Student: The target is an RNA-directed DNA polymerase from Araneus ventricosus, possibly a single domain of it: MTHVDALSRSPINIFCISFDNILPRLKSAQDSDNEVKAIKELLRISAYEDCCDPNGILYKFVEGKELVVVPDNMQTEIIRNAHERGHTGVKYTEKHLQDYYYIPKLRQKVEKIISNCVHCI

The starting nanobody, numbered sequentially along its chain, is: QLQLVESGGGLVQPGGSLRLSCEASGSTSGIDSMAWYRQAPGKQRELVAWIADDGTTRYADSVKGRFTISRDNAKNTVYLQMNSLRPEDTAIYYCAAMIFGRYGPERHWGKGTPVTVSS

Backbone model:
């Protein structure tokens, strides 16, 4: 039986207090994403669905919640980090992310990432 | 620690007005946006109004044209002016602040202030 557990270790050293705010990274990743850039440009001239981009950060309002839009190149990282912090299953990982992030097809992406995790409690 | 204190709730007649206040104190750096939510008996808590740091606002469809969210940047205070109140607006109203910290986003809640719209 083969185990691959290198990615399930604690996300950070407890003596290394994180001082990074993820919002600047999200904004930078949004500005590099062609689809998000197109939405931001549309918002300059008209309303577009349930979106707005205060301070250059794209949000989408879904089911009575303000969600930060996660560009494609950050979705896997955000899902993996949520799963690894708690070693939680699909439903709990999805529920946690749904409160804060807009990620299309979130359930399917969470299932794929968790199915590739060798060790899950 | 961030603290959110709501005030201004009460009993009001249909068609009346109320102004809710929410003062943020303590660890207020890093607040990305503030909002008002409400929860009626037997229902889920729902977003009513939202205001970003740059003043951008959004409203639930059920309150558009009647409610106005505003912010006093100097006081870290957000307001909800509620006009033309209806019995359906009866709920506990919660102030919320979104903070993006080192472990990702967190929504912080006040204790809530009750609003009853009744004859």
């Amino acid at each position: 039986m083969t185990h691959v557990d290198a990615l399930s270790r604690s996300p950070i050293n407890i003596f290394c207090i994180s001082f990074d705010n993820i919002l600047p990274r999200l904004k930078s990743a949004q500005d590099s994403d062609n689809e998000v850039k197109a939405i931001k440009e549309l918002l300059r001239i008209s309303a577009y669905e349930d979106c707005c981009d205060p301070n250059g950060i794209l949000y989408k309002f879904v089911e009575g919640k303000e969600l930060v839009v996660v560009p494609d190149n950050m979705q896997t990282e955000i899902i993996r980090n949520a799963h690894e912090r708690g070693h939680t299953g699909v439903k709990y990982t999805e529920k946690h992310l749904q409160d804060y992030y807009y990620i299309p097809k979130l359930r399917q992406k969470v299932e794929k990432i968790i199915s590739n995790c060798v060790h899950c409690i | 620690q961030l603290q959110l204190v709501e005030s201004g709730g009460g009993l009001v007649q249909p068609g009346g007005s109320l102004r809710l206040s929410c003062e943020a104190s303590g660890s207020t750096s890093g607040i990305d946006s503030m909002a008002w939510y409400r929860q009626a008996p037997g229902k889920q808590r729902e977003l009513v109004a939202w205001i970003a740091d740059d003043g951008t606002t959004r409203y639930a469809d059920s309150v558009k044209g009647r409610f106005t969210i505003s912010r006093d940047n100097a006081k870290n205070t957000v307001y909800l002016q509620m006009n033309s109140l209806r019995p359906e607006d009866t709920a506990i109203y919660y102030c919320a602040a979104m903070i993006f910290g080192r472990y990702g986003p967190e929504r912080h809640w006040g204790k809530g202030t009750p609003v009853t719209v009744s004859s």

Tutor: Every structure and every effect on binding here is a computed prediction, not a measurement.

Student: What happens when the binder's threonine 56 goes to alanine and arginine 102 to valine?

Tutor: Thr56 in CDR2 rests against the target's Cys52, and Arg102 in CDR3 against its Ser18. Predicted affinity falls, so the starting design remains the parent. The variant has no reliable modelled pose, which leaves the cause open.

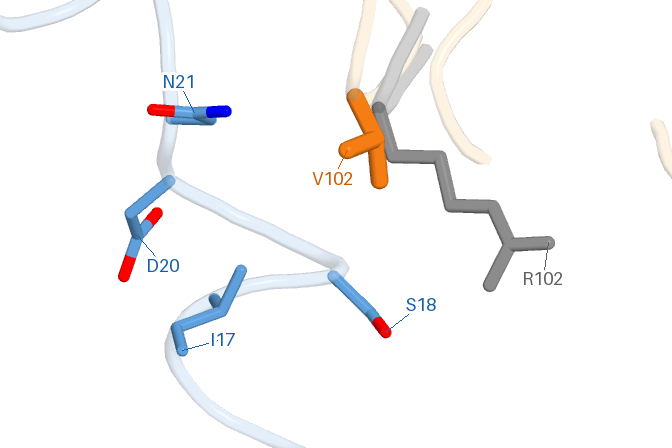
Arginine 102 to valine, with the old side chain gray, the new one orange, and target Ile17, Ser18, Asp20 and Asn21 blue. These views use one predicted model apiece and draw its polar contacts as dashes; the discussion ignores those that don't recur across predictions.

Student: What about arginine 58 to tyrosine?

Tutor: Arg58 in CDR2 lies against target Asp50 and Phe61, forming a salt bridge with the aspartate. The substitution is expected to enhance affinity, and this design becomes the parent. Tyr58 keeps both neighbors, while new hydrogen bonds join the binder's Leu47 and Arg107 backbones to target Gly64 and Tyr100, respectively. An aromatic ring beside Phe61 may be worth more than the salt bridge.

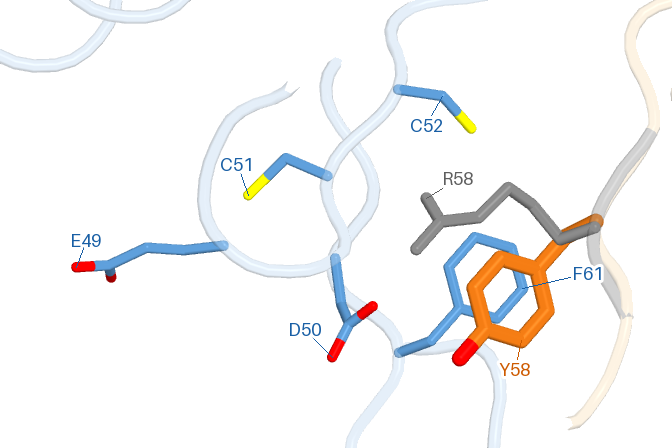
Arginine 58 to tyrosine, beside target Asp50, Cys52 and Phe61.

Student: And tyrosine 58 to asparagine, with tyrosine 103 to methionine?

Tutor: Tyr58 contacts target Asp50 and Phe61, while Tyr103 in CDR3 leans on target Arg85 and hydrogen-bonds to it through its own backbone. Predicted binding is reduced. Asn58 only grazes Phe61, and Met103 keeps the backbone bond without the packing. Losing either ring could be responsible.

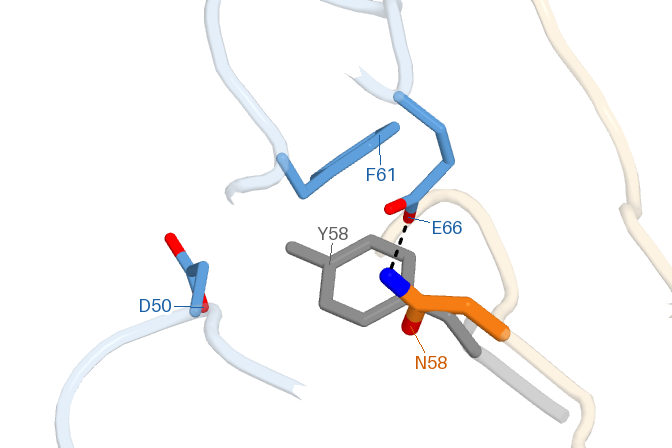
Tyrosine 58 to asparagine, with target Asp50, Phe61 and Glu66.

Student: In CDR1, how does aspartate 32 to asparagine fare with serine 33 to threonine?

Tutor: Asp32 hydrogen-bonds to target Tyr59, and Ser33 has no consistent partner. Predicted affinity increases, and both substitutions are carried forward. Asn32 merely brushes target Leu23, but Thr33 sits against Tyr59 and hydrogen-bonds to target Glu66. That glutamate also gains bonds to the binder's Trp50 and Arg107 while losing the one to Tyr37. The contacts point toward threonine, whose extra methyl may steady its hydroxyl, though its effect is not isolated.

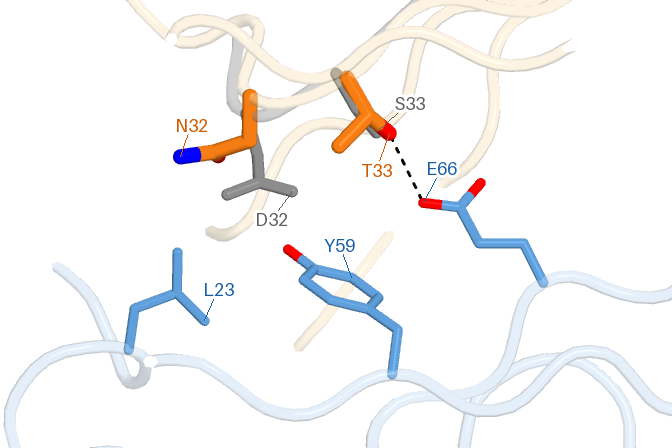
Aspartate 32 to asparagine and serine 33 to threonine, with target Leu23, Tyr59 and Glu66.

Student: Suppose threonine 33 goes back to serine and tyrosine 58 to arginine.

Tutor: Thr33 engages target Tyr59 and Glu66, and Tyr58 here touches target Asp50, Cys52 and Phe61, hydrogen-bonding to Asp50. Predicted affinity falls sharply. Ser33 hardly reaches Glu66, which loses its bonds to the binder's Trp50 and Arg107. Arg58 regains the salt bridge, apparently too little compensation for the combined losses.

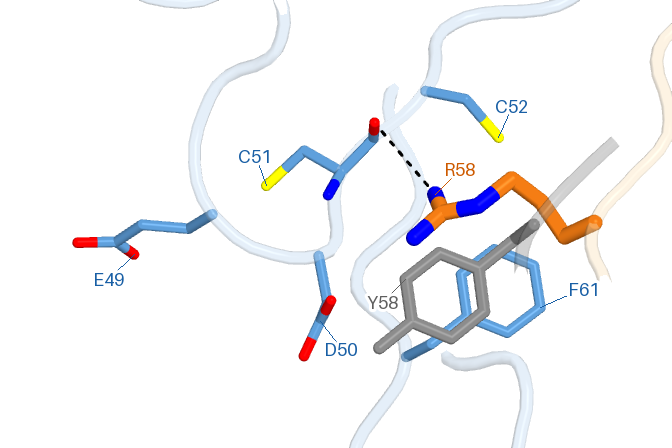
Tyrosine 58 to arginine, near target Asp50, Cys51, Cys52 and Phe61.

Student: What if threonine 33 to serine comes with arginine 102 to leucine?

Tutor: Thr33 has those same partners, and Arg102 shares a backbone hydrogen bond with target Asp20. The pair is predicted to destabilize the complex. Leu102 rests against Asp20, Ser33 makes no lasting contact, and the binder's Trp50 again loses its bond to target Glu66. That recurrence suggests Thr33 helps organize the bonds around the glutamate.

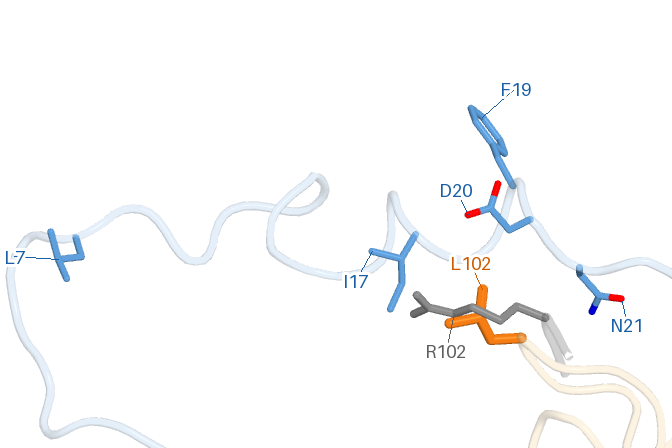
Arginine 102 to leucine, near target Phe19, Asp20 and Asn21.

Student: How about aspartate 54 to histidine and phenylalanine 100 to aspartate?

Tutor: Asp54 in CDR2 fits against target Pro54 and Asn55, hydrogen-bonding to the Asn55 backbone. Phe100 in CDR3 covers target Leu23 and Val68, and its backbone bonds to Asn21. Predicted binding is greatly reduced, and no dependable pose emerges. Placing a charge on that hydrophobic patch is plausibly costly, but the histidine may contribute too.

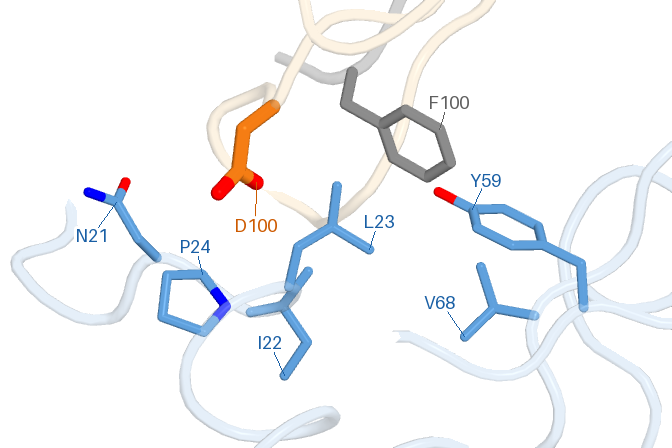
Phenylalanine 100 to aspartate, with target Asn21, Leu23, Tyr59 and Val68.

Student: And aspartate 54 to arginine with arginine 107 to isoleucine?

Tutor: Asp54 holds the target's Pro54 and Asn55 loop. Arg107 in CDR3 hydrogen-bonds to the backbones of target Glu66 and Asp99 and lies along Tyr100. Predicted affinity decreases steeply, with no trustworthy pose to inspect. Isoleucine's side chain cannot donate hydrogen bonds, and position 54 reverses its charge, so either could matter.

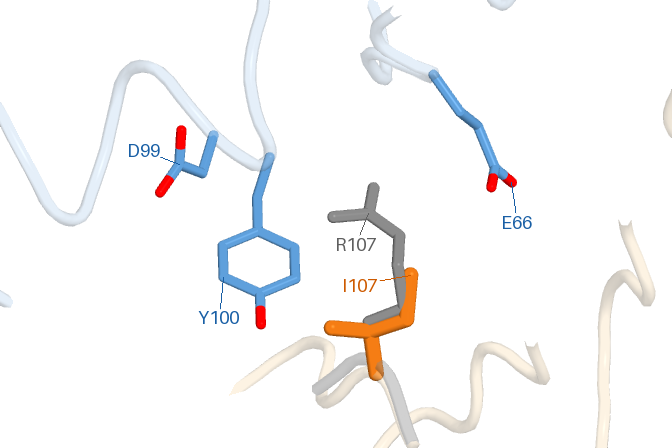
Arginine 107 to isoleucine, laid onto the parent's pose, with target Glu66, Asp99 and Tyr100.

Student: What comes of asparagine 32 to histidine plus tyrosine 58 to arginine?

Tutor: Asn32 skims target Leu23, while Tyr58 sits among target Asp50, Cys52 and Phe61. This design is expected to reduce affinity substantially. His32 settles against Leu23 and Arg58 forms its salt bridge with Asp50, but the binder's Thr33 loses its packing on target Tyr59. The result fits a preference for tyrosine at 58, although histidine may also disturb its neighbor.

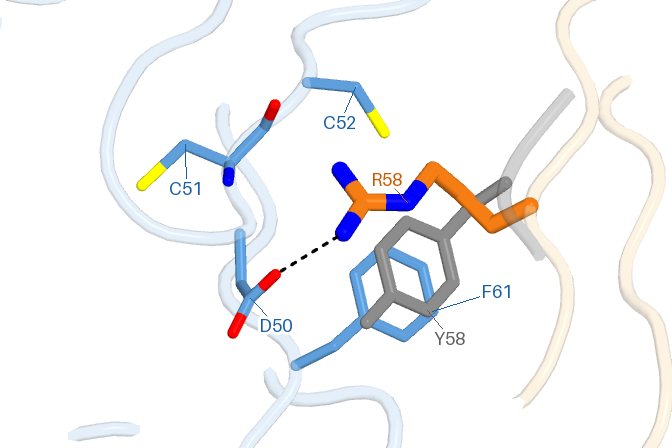
Tyrosine 58 to arginine, with target Asp50, Cys51, Cys52 and Phe61.

Student: What about aspartate 53 to tyrosine and aspartate 54 to lysine?

Tutor: Both binder aspartates hydrogen-bond to target Asn55, and Asp54 also touches target Pro54. Predicted affinity falls a long way. The new residues scarcely reach Asn55, and the binder's Thr33 loses its hold on target Tyr59 and Glu66. The short aspartates may seat CDR2 in a way that supports nearby contacts.

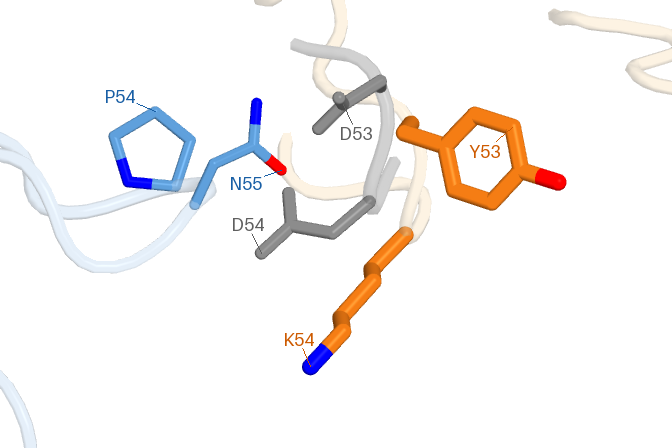
Aspartate 53 to tyrosine and aspartate 54 to lysine, beside target Pro54 and Asn55.

Student: And arginine 102 to tyrosine with arginine 107 to glycine?

Tutor: Arg102 pairs its backbone with that of target Asp20, and Arg107 links target Glu66, Asp99 and Tyr100. Together the substitutions are predicted to destabilize the complex severely, and the binder's placement is uncertain. Glycine removes the whole side chain behind most of Arg107's contacts, making it a likely cause.

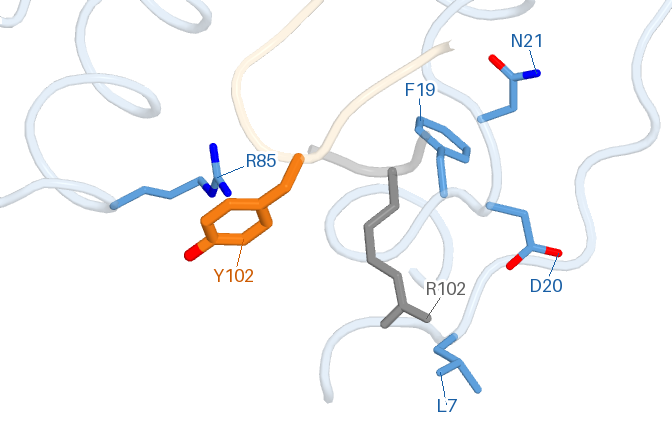
Arginine 102 to tyrosine, laid onto the parent's pose, near target Phe19, Asp20, Asn21 and Arg85.

Student: How does threonine 56 to glutamine do with isoleucine 99 to threonine?

Tutor: Thr56 touches target Cys52, while Ile99 in CDR3 has no regular contact with the target. Predicted affinity rises, and this design is the new parent. Gln56 hydrogen-bonds to the backbone of target Asp53 and lies against Pro54, whereas Thr99 still lacks a partner. Glutamine's longer reach may explain the gain, though an indirect effect of Thr99 is possible.

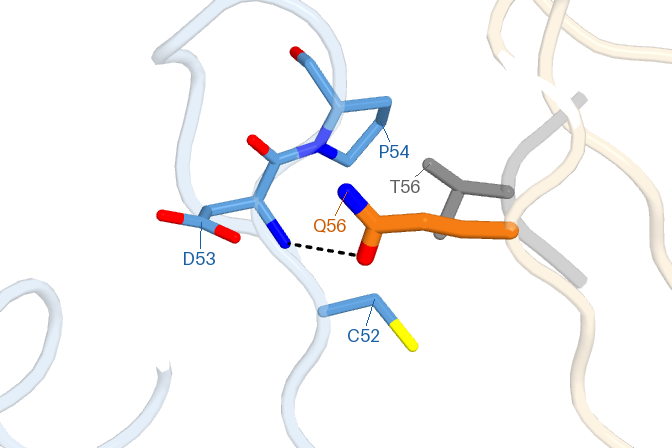
Threonine 56 to glutamine, with target Cys52, Asp53 and Pro54.

Student: What does glutamine 56 to arginine do?

Tutor: It replaces the amide that bonds to the target's Asp53 backbone and touches Pro54. Predicted affinity decreases. Arg56 contacts target Cys52, Asp53 and Pro54 and forms a salt bridge with Asp53, but the binder's Arg107 loses the salt bridge it makes with target Glu66 in the parent. A local gain may thus be outweighed elsewhere.

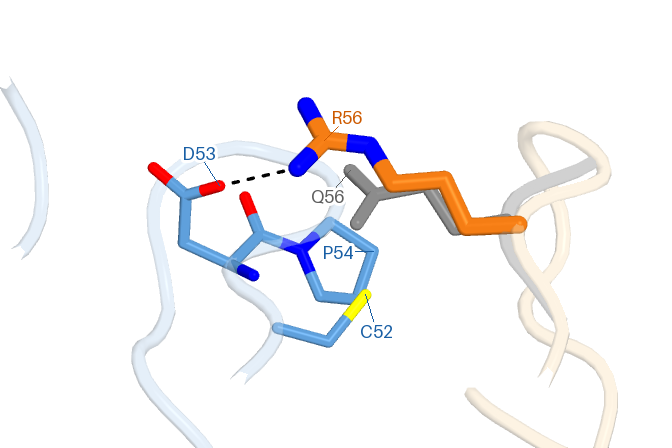
Glutamine 56 to arginine, with target Cys52, Asp53 and Pro54.

Student: And glutamine 56 to serine with glycine 101 to alanine?

Tutor: Gln56 engages target Asp53 and Pro54, and Gly101 in CDR3 makes a backbone hydrogen bond with target Ile22. Predicted binding is essentially unchanged, so the parent stays. Ala101 preserves that bond, while Ser56 only brushes Pro54. Either glutamine's hydrogen bond matters little or alanine offsets its loss.

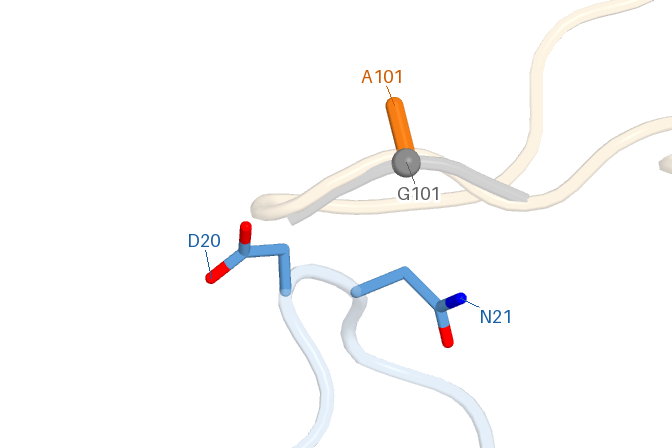
Glycine 101 to alanine, near target Asp20 and Asn21.

Student: What about phenylalanine 100 to tryptophan and tyrosine 103 to glycine?

Tutor: Phe100 nestles against target Leu23, Tyr59 and Val68, and Tyr103 against target Arg85. The pair is expected to reduce affinity. Trp100 spreads to target Ile22, Leu26 and Tyr101, but the binder's Gly101 loses its bond to Ile22, and Gly103 meets Arg85 only through a backbone bond. The larger ring may displace the loop, or glycine may loosen it.

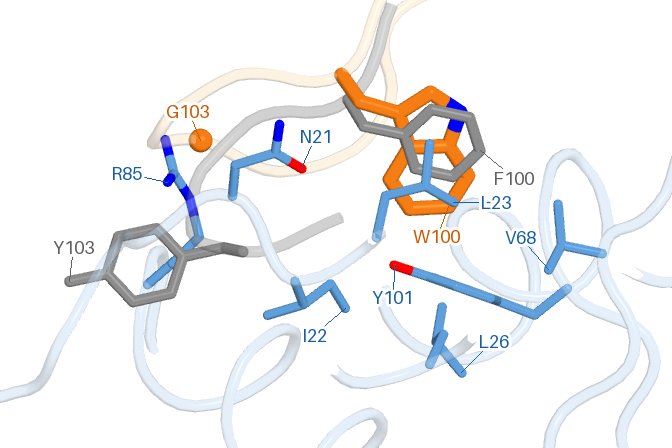
Phenylalanine 100 to tryptophan and tyrosine 103 to glycine, with target Ile22, Leu23, Leu26, Val68, Arg85 and Tyr101.

Student: What happens with alanine 52 to leucine?

Tutor: Ala52 in CDR2 sets its methyl against target Pro54. Predicted affinity falls sharply from this substitution alone. No reliable pose results, but the likeliest reading is that leucine is too bulky for the space beside the proline.

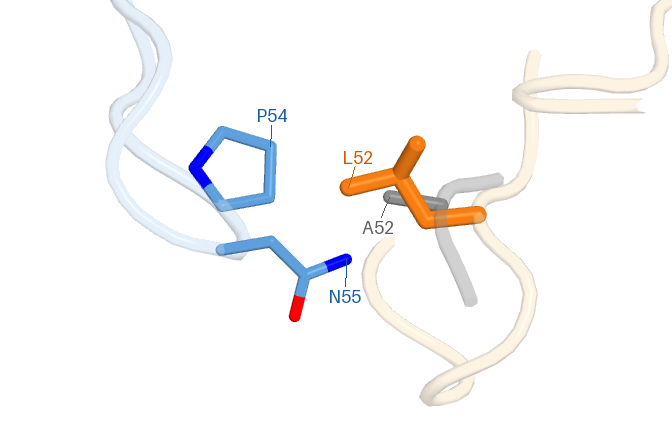
Alanine 52 to leucine, beside target Pro54 and Asn55.

Student: And asparagine 32 to serine with arginine 102 to tyrosine?

Tutor: Asn32 lightly touches target Leu23 and Tyr59, while Arg102 rests on target Asp20 and bonds to it backbone to backbone. Predicted affinity holds about level, and the parent is kept. Ser32 remains peripheral, and Tyr102 retains the backbone bond. This tolerance suggests that losing Arg107 is the main problem in the earlier design containing Tyr102.

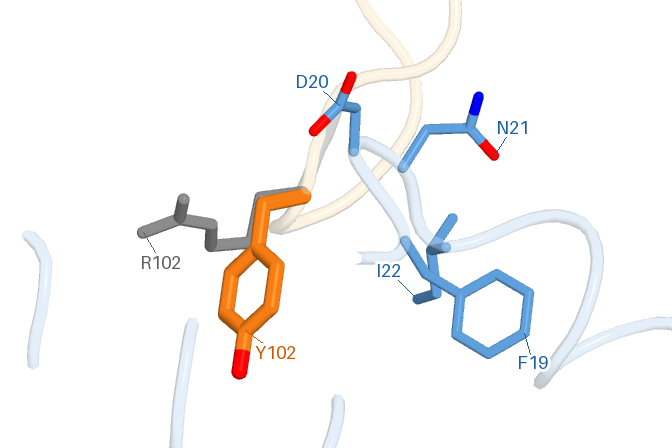
Arginine 102 to tyrosine, with target Phe19, Asp20, Asn21 and Ile22.

Student: How about glutamine 56 to threonine and threonine 57 to isoleucine?

Tutor: Gln56 contacts target Asp53 and Pro54, and its neighbor Thr57 just reaches target Cys52. Predicted binding is about the same, so neither substitution is adopted. Thr56 returns to Cys52, and Ile57 stays marginal. The contacts do not explain why giving up glutamine costs so little, which cautions against crediting it alone for the earlier gain.

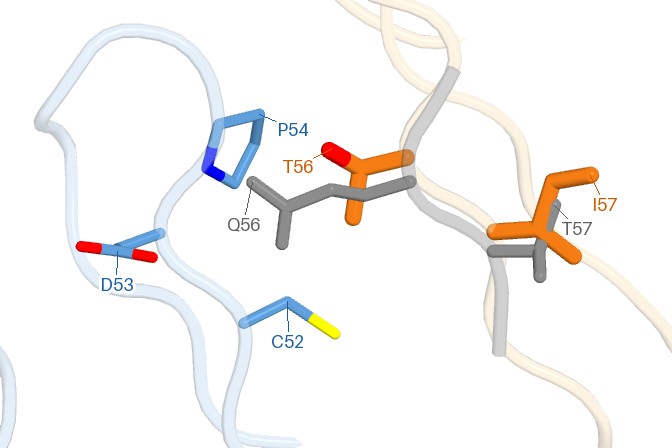
Glutamine 56 to threonine and threonine 57 to isoleucine, with target Cys52, Asp53 and Pro54.

Student: Which design comes out best overall?

Tutor: The current parent, whose predicted binding is greatly improved over the start. It carries aspartate 32 to asparagine, serine 33 to threonine, threonine 56 to glutamine, arginine 58 to tyrosine and isoleucine 99 to threonine.

Its sequence is: QLQLVESGGGLVQPGGSLRLSCEASGSTSGINTMAWYRQAPGKQRELVAWIADDGQTYYADSVKGRFTISRDNAKNTVYLQMNSLRPEDTAIYYCAAMTFGRYGPERHWGKGTPVTVSS

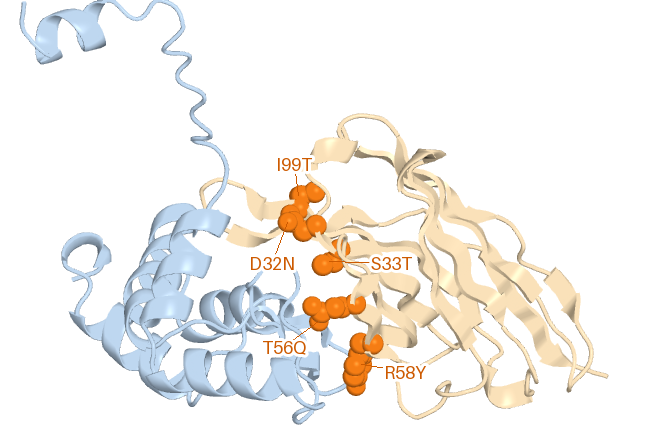
The whole final complex, with the target pale blue, the binder pale orange and side chains that differ from the start as orange spheres.

Student: So what does this target want from a binder?

Tutor: The predictions favor an aromatic surface against target Phe61, supplied by the binder's Tyr58 and Trp50 alongside framework Leu47, and a small residue, Ala52, against target Pro54. Single substitutions support the choices at 58 and 52. Paired substitutions suggest keeping Thr33 at target Tyr59 and Glu66, short hydrogen-bonding aspartates at binder positions 53 and 54 beside target Asn55, and Arg107 reaching target Glu66, Asp99 and Tyr100. They also favor the binder's Phe100 on the hydrophobic patch at target Leu23 and Val68, and its Tyr103 against target Arg85.

Binder positions 32, 57, 101 and 102 appear to allow some variation, and 56 accepts uncharged polar side chains. The predictions argue against bulk at 52, against arginine at 56 or 58 despite the salt bridges it offers, and, less directly, against a charge at 100 or removing the arginine at 107.